# Nanobody variants against endonuclease MutS2

The surface of endonuclease MutS2 that this nanobody covered was mostly helical, with leucines, isoleucines and tyrosines lying among charged side chains and a few loop residues. All structures and binding effects described here were computed, not measured.

Target sequence: MLDIRYRIDRMKGLYALKEAGLAEAQAKRLDELLQAQDEDGMITLLEGATLQPVARKKFEILRQAKRVGDRLTEFSRTIPLPHDKIQGLYPEIRNLRTEYDRLSTDADRAMTRT

Starting nanobody: DVQLVESGGGLVQPGGSLRLSCAASGFTDDIVFHGWFRQAPGKEREFIGAILVLFGMTFYAVSEKGRFTISRDNSKNTLYLQMNSLRPEDTAVYYCAALDDDPEEPELLGYWGQGTLVTVSS

Folding the sequences together gives this model.
């Protein structure tokens, strides 16, 4: 079970995407879903939304990072502890963070020149 | 010279609370996973939860049912476990574990602390 405080933090990452092309009604809906702490509803709304390309890619990376955490939880509860499977998640999360950082860098470079 | 040092264990009455700390030092690469396990006498090691440090996401074993909260102070490289509504079955040695950005041995879960004992008894 996820900690509600950290679910809010992940939902803050999803919520930050509201400025990335959401219509006013969708942004209001996202506000309501955040207040209700309905992460699944936020994900469903953003899946169906028109987002700027960088925001769409960032959304998918956050979803994939959550999937890695869910698999980590399953592996960590397994007896005996599957060390090789847990270690195997490391390259995946590193690749996700590298791509997330690259998207931020590409946006910065695009802004520094016409 | 990588080191994980747990502290904050002790004796507490049922219904009480404790806050455990895990100070990580000597890591030359970023910690990727940082988490808590426990082992009660005569039982298998049990996963409590972990933080995916690179994304600030925490994950918990369902069995703790919201009584435990994991947090991390990134500036101190320290992981915390806040335990509330403690019960006798929470009596165990609590271990901190971490996986860094350069896993030399893929068949092992990185680094482990020596543990801190928590005893819940009336």
């Amino acid at each position: 079970m996820l900690d509600i405080r950290y679910r809010i933090d992940r939902m803050k990452g999803l919520y930050a995407l509201k400025e990335a092309g959401l219509a006013e009604a969708q942004a209001k809906r996202l506000d309501e879903l955040l207040q209700a702490q309905d992460e699944d509803g936020m994900i469903t709304l953003l899946e169906g939304a028109t987002l700027q390309p960088v925001a769409r890619k960032k959304f998918e990376i956050l979803r994939q990072a959550k999937r890695v955490g869910d698999r980590l939880t399953e592996f960590s509860r397994t007896i005996p502890l599957p060390h090789d499977k847990i270690q195997g998640l490391y390259p995946e999360i590193r690749n996700l963070r590298t791509e997330y950082d690259r998207l931020s860098t590409d946006a910065d470079r695009a802004m520094t020149r016409t | 010279d990588v080191q994980l040092v747990e502290s904050g264990g002790g004796l507490v009455q049922p219904g009480g609370s404790l806050r455990l700390s895990c100070a990580a030092s000597g890591f030359t690469d970023d910690i990727v996973f940082h988490g808590w396990f426990r082992q009660a006498p005569g039982k298998e090691r049990e996963f409590i939860g972990a933080i995916l440090v690179l994304f600030g996401m925490t994950f918990y074993a369902v069995s703790e049912k919201g009584r435990f909260t994991i947090s991390r102070d990134n500036s101190k490289n320290t992981l915390y476990l806040q335990m509330n509504s403690l019960r006798p079955e929470d009596t165990a040695v609590y271990y901190c574990a971490a996986l860094d950005d350069d896993p030399e041995e893929p068949e092992l879960l990185g680094y482990w602390g020596q543990g801190t004992l928590v005893t819940v008894s009336s």

Numbering runs sequentially along each chain rather than following an antibody scheme. Every edit was made to the nanobody and compared with the baseline, the best design up to that point.

1. G56A, in CDR2, ranked lower than the start. The glycine had no steady target contact, and the alanine only grazed target Y6. The pose shifted, parting binder M57 from target R10 and breaking the backbone hydrogen bond from binder L108 to target Q87. The added methyl may have suited this particular arrangement poorly.

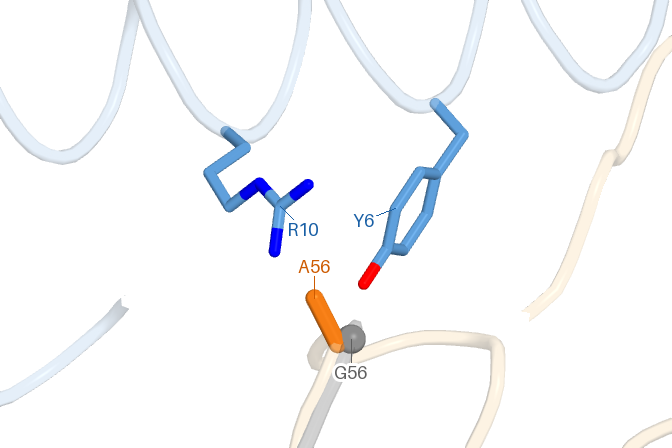
G56A near target Y6 and R10, with the old binder overlaid on the new pose (old side chain gray, new one orange, target residues blue). Only one of the repeated predictions is pictured each time, with dashes for its possible hydrogen bonds; the description keeps to bonds found in a majority of the models.

2. L54K/T58K, both in CDR2, was predicted to impair binding severely. Binder L54 had rested against target R97 and made a backbone hydrogen bond to it, while binder T58 had brushed target Y6 and R10. No reliable pose emerged. Lysines near arginines suggest charge repulsion, but neither edit was isolated.

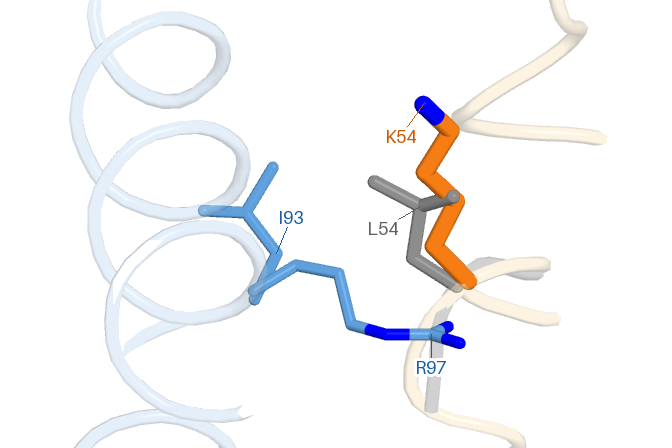
L54K beside target I93 and R97, overlaid on the earlier pose.

3. With F59N in CDR2, computed binding fell sharply. The phenylalanine had lain across target L2, K66, G69 and D70, and the variant could not be placed with confidence. Glycine leaves a helix surface open to a flat ring, and asparagine alone probably could not replace that packing.

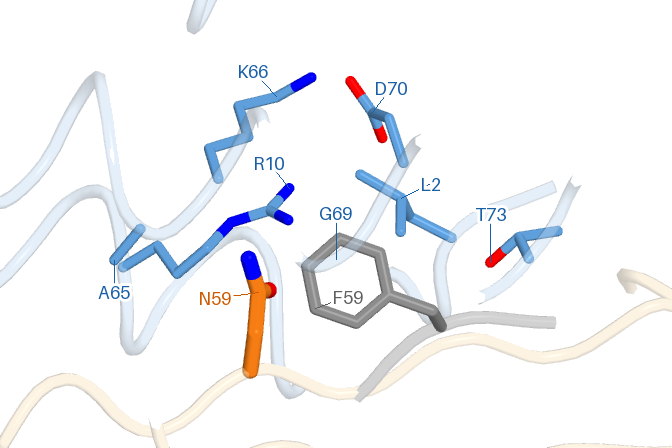
F59N on the earlier pose, with target residues including L2, K66, G69 and D70.

4. T58F ranked far lower. The threonine had only skimmed target Y6 and R10, and the variant had no dependable pose. Lost contacts hardly explain this, although a bulky ring may not have fitted there.

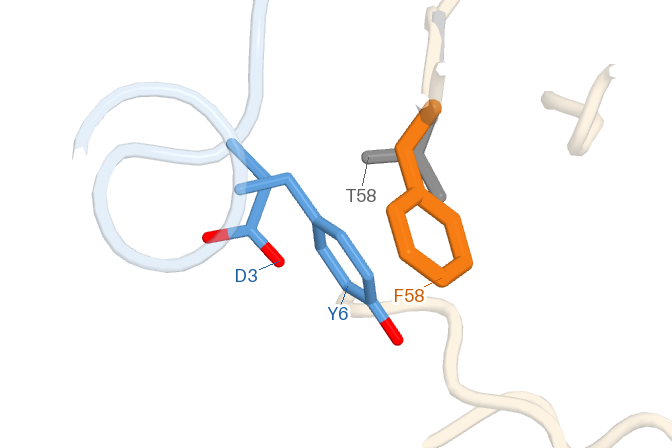
T58F near target D3 and Y6, superimposed on the earlier pose.

5. F33K/I51R, in CDR1 and CDR2, was computed to be strongly unfavorable. Binder F33 had packed against target L72 and L89, whereas binder I51 had no steady contact, and no convincing complex resulted. Charge against the leucines or a disturbed CDR2 could each have been responsible.

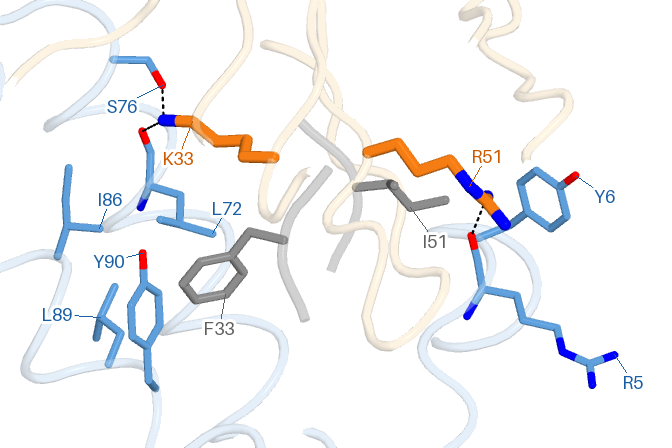
F33K/I51R with target residues including R5, Y6, L72 and L89.

6. D30S/L54F, in CDR1 and CDR2, was predicted to improve binding and became the baseline. Where the leucine had packed only against target R97, the phenylalanine also reached target Y100 and D101. The serine grazed target R97, where the aspartate had made no steady contact. As the pose shifted, binder D101 gained a salt bridge to target R97, though some packing elsewhere was lost. The broader ring plausibly helped, but its share could not be separated from the serine's.

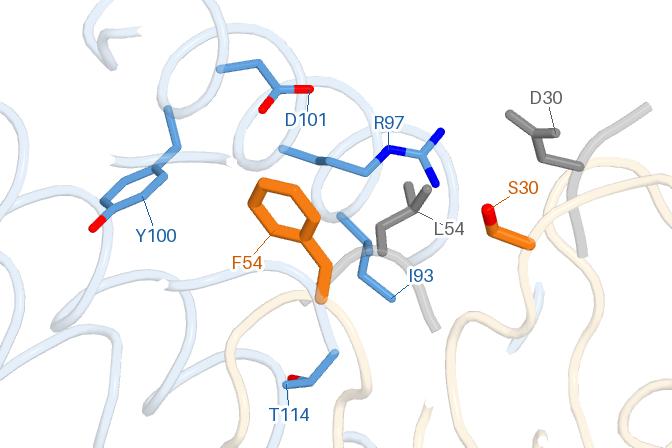
D30S/L54F with target residues including I93, R97, Y100 and D101.

7. D100A/G110L, in CDR3, ranked higher and was carried forward. The alanine gave up the aspartate's faint contact with target Y90, and the leucine, unlike the glycine, brushed target L81 and H83. Binder D101 and L108 gained packing against target Y90, while binder L109 left target I86. The benefit may thus have come indirectly, through the way the loop settled.

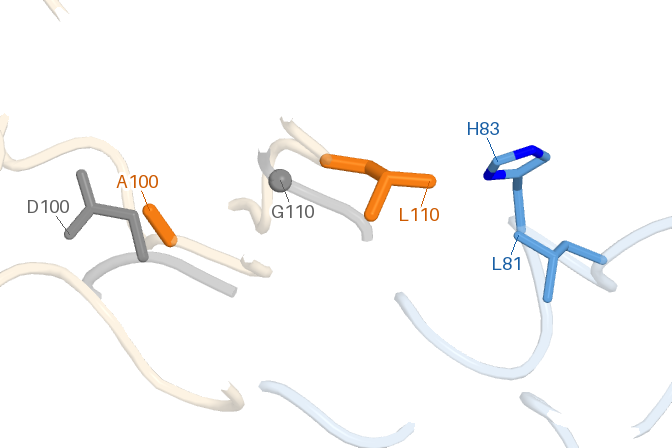
D100A/G110L with target L81 and H83.

8. I31N/F55I, in CDR1 and CDR2, was expected to reduce affinity greatly. Binder F55 had nestled among target I61, L62, A65, L96, R97 and Y100, of which isoleucine kept only L62 and Y100. The asparagine newly grazed target R97, but the pose moved and the salt bridge to that arginine disappeared. An underfilled pocket seemed likely, though I31N could have contributed.

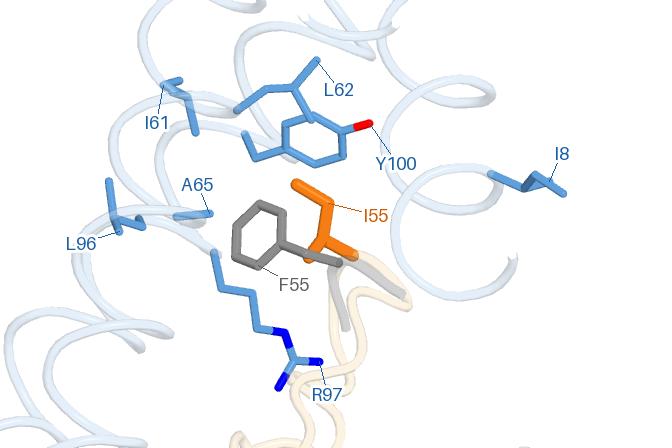
F55I among target residues including I61, L62, A65, L96 and Y100.

9. G56A, made on the updated baseline, left computed binding about the same and was not kept. The glycine's backbone hydrogen bond with the backbone of target I8 gave way to a light touch on target K12, and the pose shifted. Compared with trial 1, this suggested that the cost of alanine depended on its surroundings.

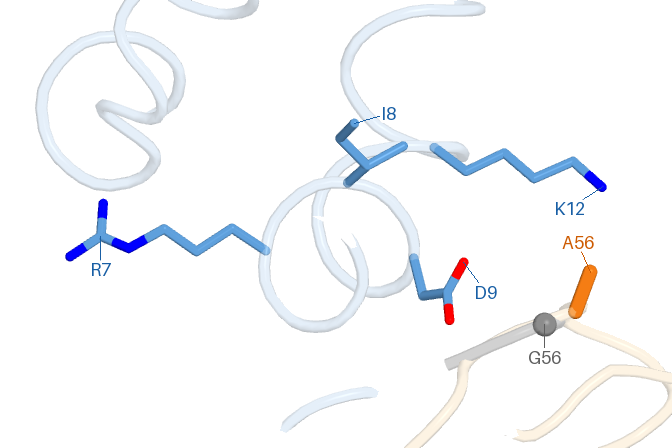
G56A near target R7, I8, D9 and K12.

10. M57L, in CDR2, was computed to be favorable and entered the baseline. Methionine had contacted target R10, L62, A65 and K66, and leucine kept the last two while adding target L14. In the shifted pose, binder T58 hydrogen-bonded to target E39 through both backbone and side chain, although binder F55 lost target I61. The shorter, branched hydrophobe may have let the loop seat better.

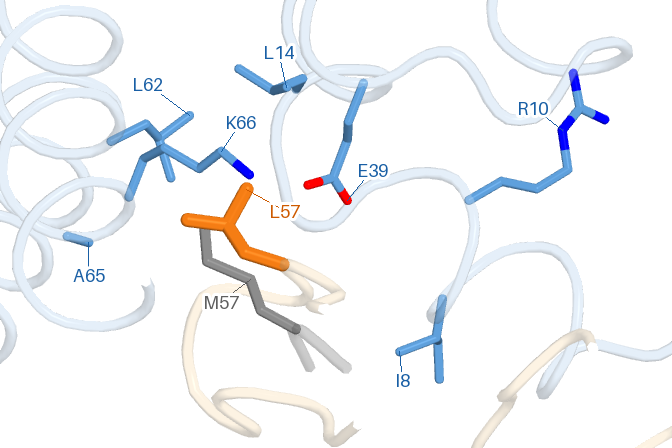
M57L with target residues including R10, L14, E39, A65 and K66.

11. P106E/E107R, in CDR3, ranked about level, so the baseline stood. Proline had skimmed target Y90 and R94, whereas the new glutamate packed against the former and formed a salt bridge with the latter. Binder position 107 stayed in light contact with target Q87 and Y90. The cost of stripping water from charges may have offset the new ion pair.

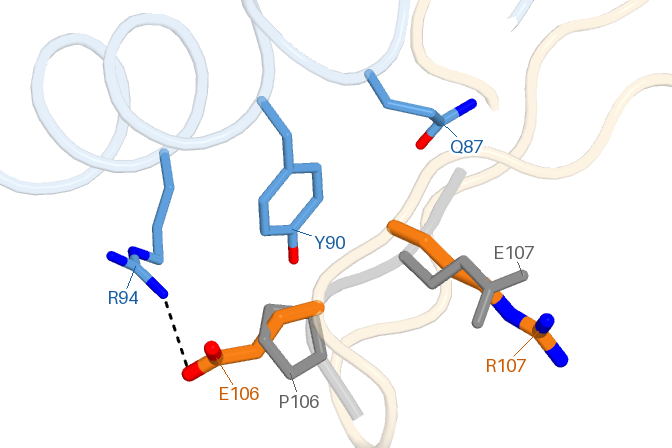
P106E/E107R beside target Q87, Y90 and R94.

12. After F33I/L57N, computed binding went down. The isoleucine only brushed target L72 and I86, where the ring had packed against L72. The asparagine traded leucine's packing on target L14, A65 and K66 for target R10 and G69, hydrogen-bonding to R10 and the A65 backbone. The pose shifted, and the new contacts apparently did not repay the combined losses.

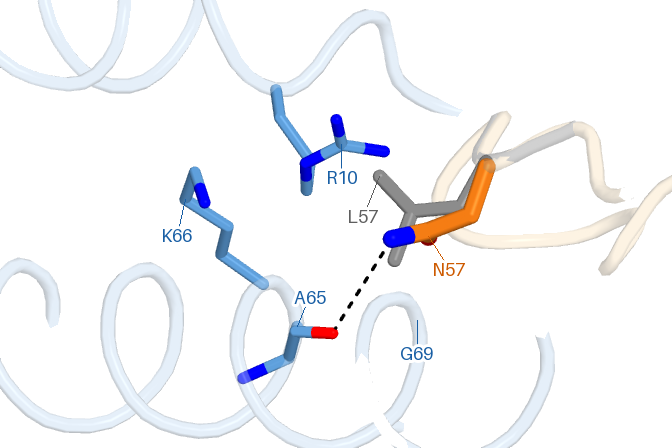
L57N near target R10, A65, K66 and G69, with the old binder overlaid on the new pose.

13. T58N made little difference to predicted binding and was not retained. The backbone hydrogen bond to target E39 survived while the side-chain one vanished, suggesting that the threonine hydroxyl added little.

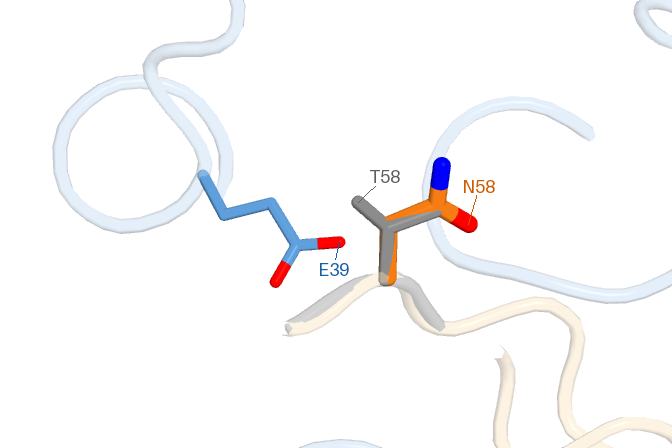
T58N beside target E39.

14. F55D ranked far below the baseline. The ring had sat against target L62, A65, L96 and R97, and the variant yielded no trustworthy pose. Burying a short carboxylate in this largely nonpolar pocket was probably too costly, even with an arginine nearby.

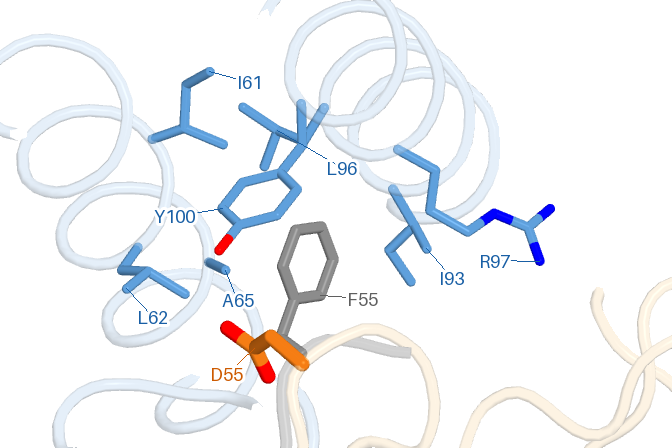
F55D on the earlier pose, amid target residues including L62, A65, L96 and R97.

15. F54I/F55Y was predicted to impair binding heavily. Binder F54 had covered target R97, Y100 and D101, with binder F55 in the adjoining pocket, and the variant could not be placed reliably. Losing one ring, burying a hydroxyl on the other, or both could account for this.

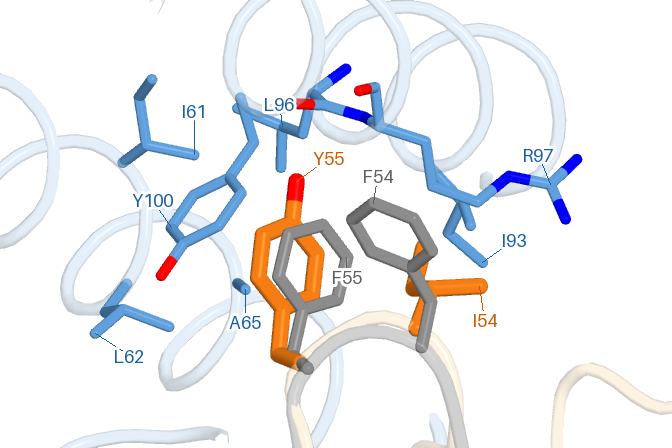
F54I/F55Y on the earlier pose, with target residues including L62, L96, R97 and Y100.

16. F55W/F59T was computed to be roughly neutral, leaving the baseline in place. Tryptophan kept the phenylalanine's pocket contacts and added target G13 and Y100. Threonine lost the packing on target K66 and D70 but hydrogen-bonded to target T73 and the G69 backbone. Binder F54 also slipped off target Y100 and D101. Gains and losses may have cancelled, so neither edit could be called neutral alone.

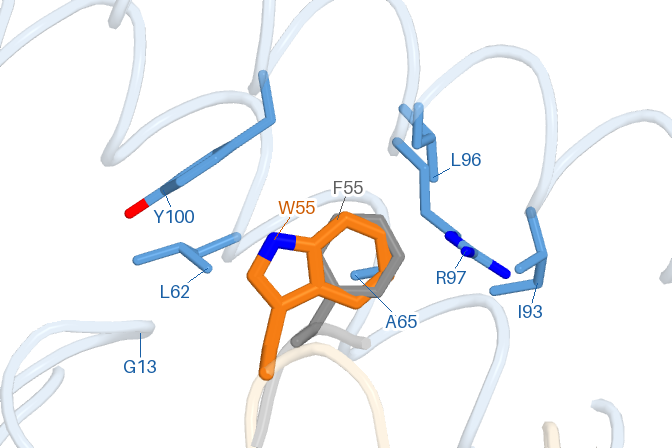
F55W among target residues including G13, L62, A65, L96 and Y100.

17. With F54Y, expected affinity was essentially unchanged, and the edit was dropped. Tyrosine preserved the packing against target R97, Y100 and D101 and added a hydrogen bond to that aspartate. The shared ring seemed to matter more than the hydroxyl.

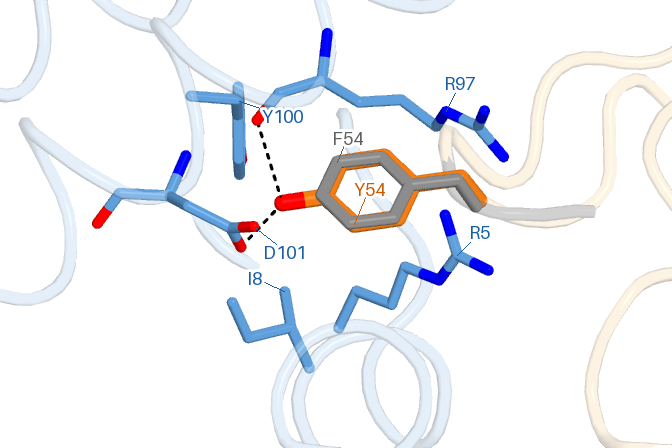
F54Y with target residues including R97, Y100 and D101.

18. F55V/L57K sent computed binding steeply down. Between them, the original residues had packed against target L14, L62, A65, K66, L96 and R97, and no credible pose remained. Valine may have left a cavity, and lysine may have brought like charge near target K66.

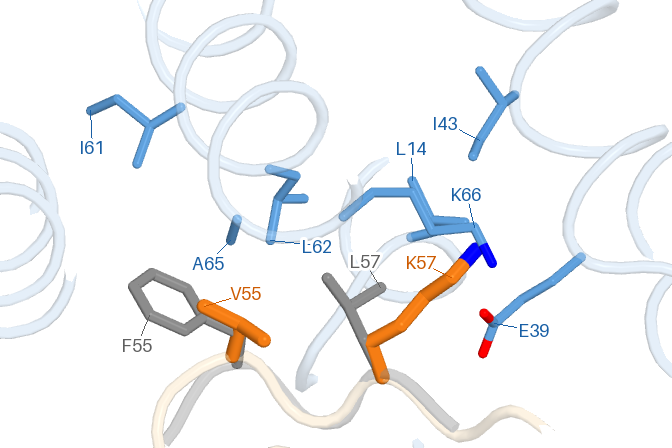
F55V/L57K on the earlier pose, with target residues including L14, L62, A65 and K66.

The best design overall was the baseline from trial 10, which carried D30S/L54F/M57L/D100A/G110L. It ranked far higher than the start, and its interface was predicted with confidence.

Final nanobody: DVQLVESGGGLVQPGGSLRLSCAASGFTDSIVFHGWFRQAPGKEREFIGAILVFFGLTFYAVSEKGRFTISRDNSKNTLYLQMNSLRPEDTAVYYCAALADDPEEPELLLYWGQGTLVTVSS

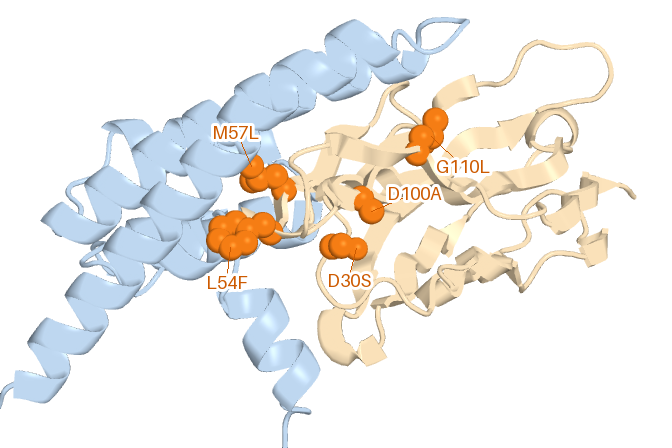
The final complex, with the target pale blue, the binder pale orange and side chains that differ from the start as orange spheres.

Against this target, the predictions favored a hydrophobic CDR2. Binder position 55 suited a large ring in the pocket formed by target L62, A65, L96 and R97, with phenylalanine best supported and tryptophan tolerated alongside F59T. Binder position 54 suited phenylalanine or tyrosine over target R97, Y100 and D101. Leucine was preferred at binder 57, a small polar residue at 58 beside target E39, and phenylalanine at 59 across target G69.

Around that core, the model placed binder F33 on target L72, framework F37 and F47 around target S76, and CDR3 D101 against target Y90 and R97. The predictions argued against small or charged residues at binder 55, bulk at 58 and asparagine at 59. Every variant that added positive charge to CDR2 also ranked far lower, though each carried two edits. Extra hydrogen bonds or salt bridges did not reliably raise computed binding.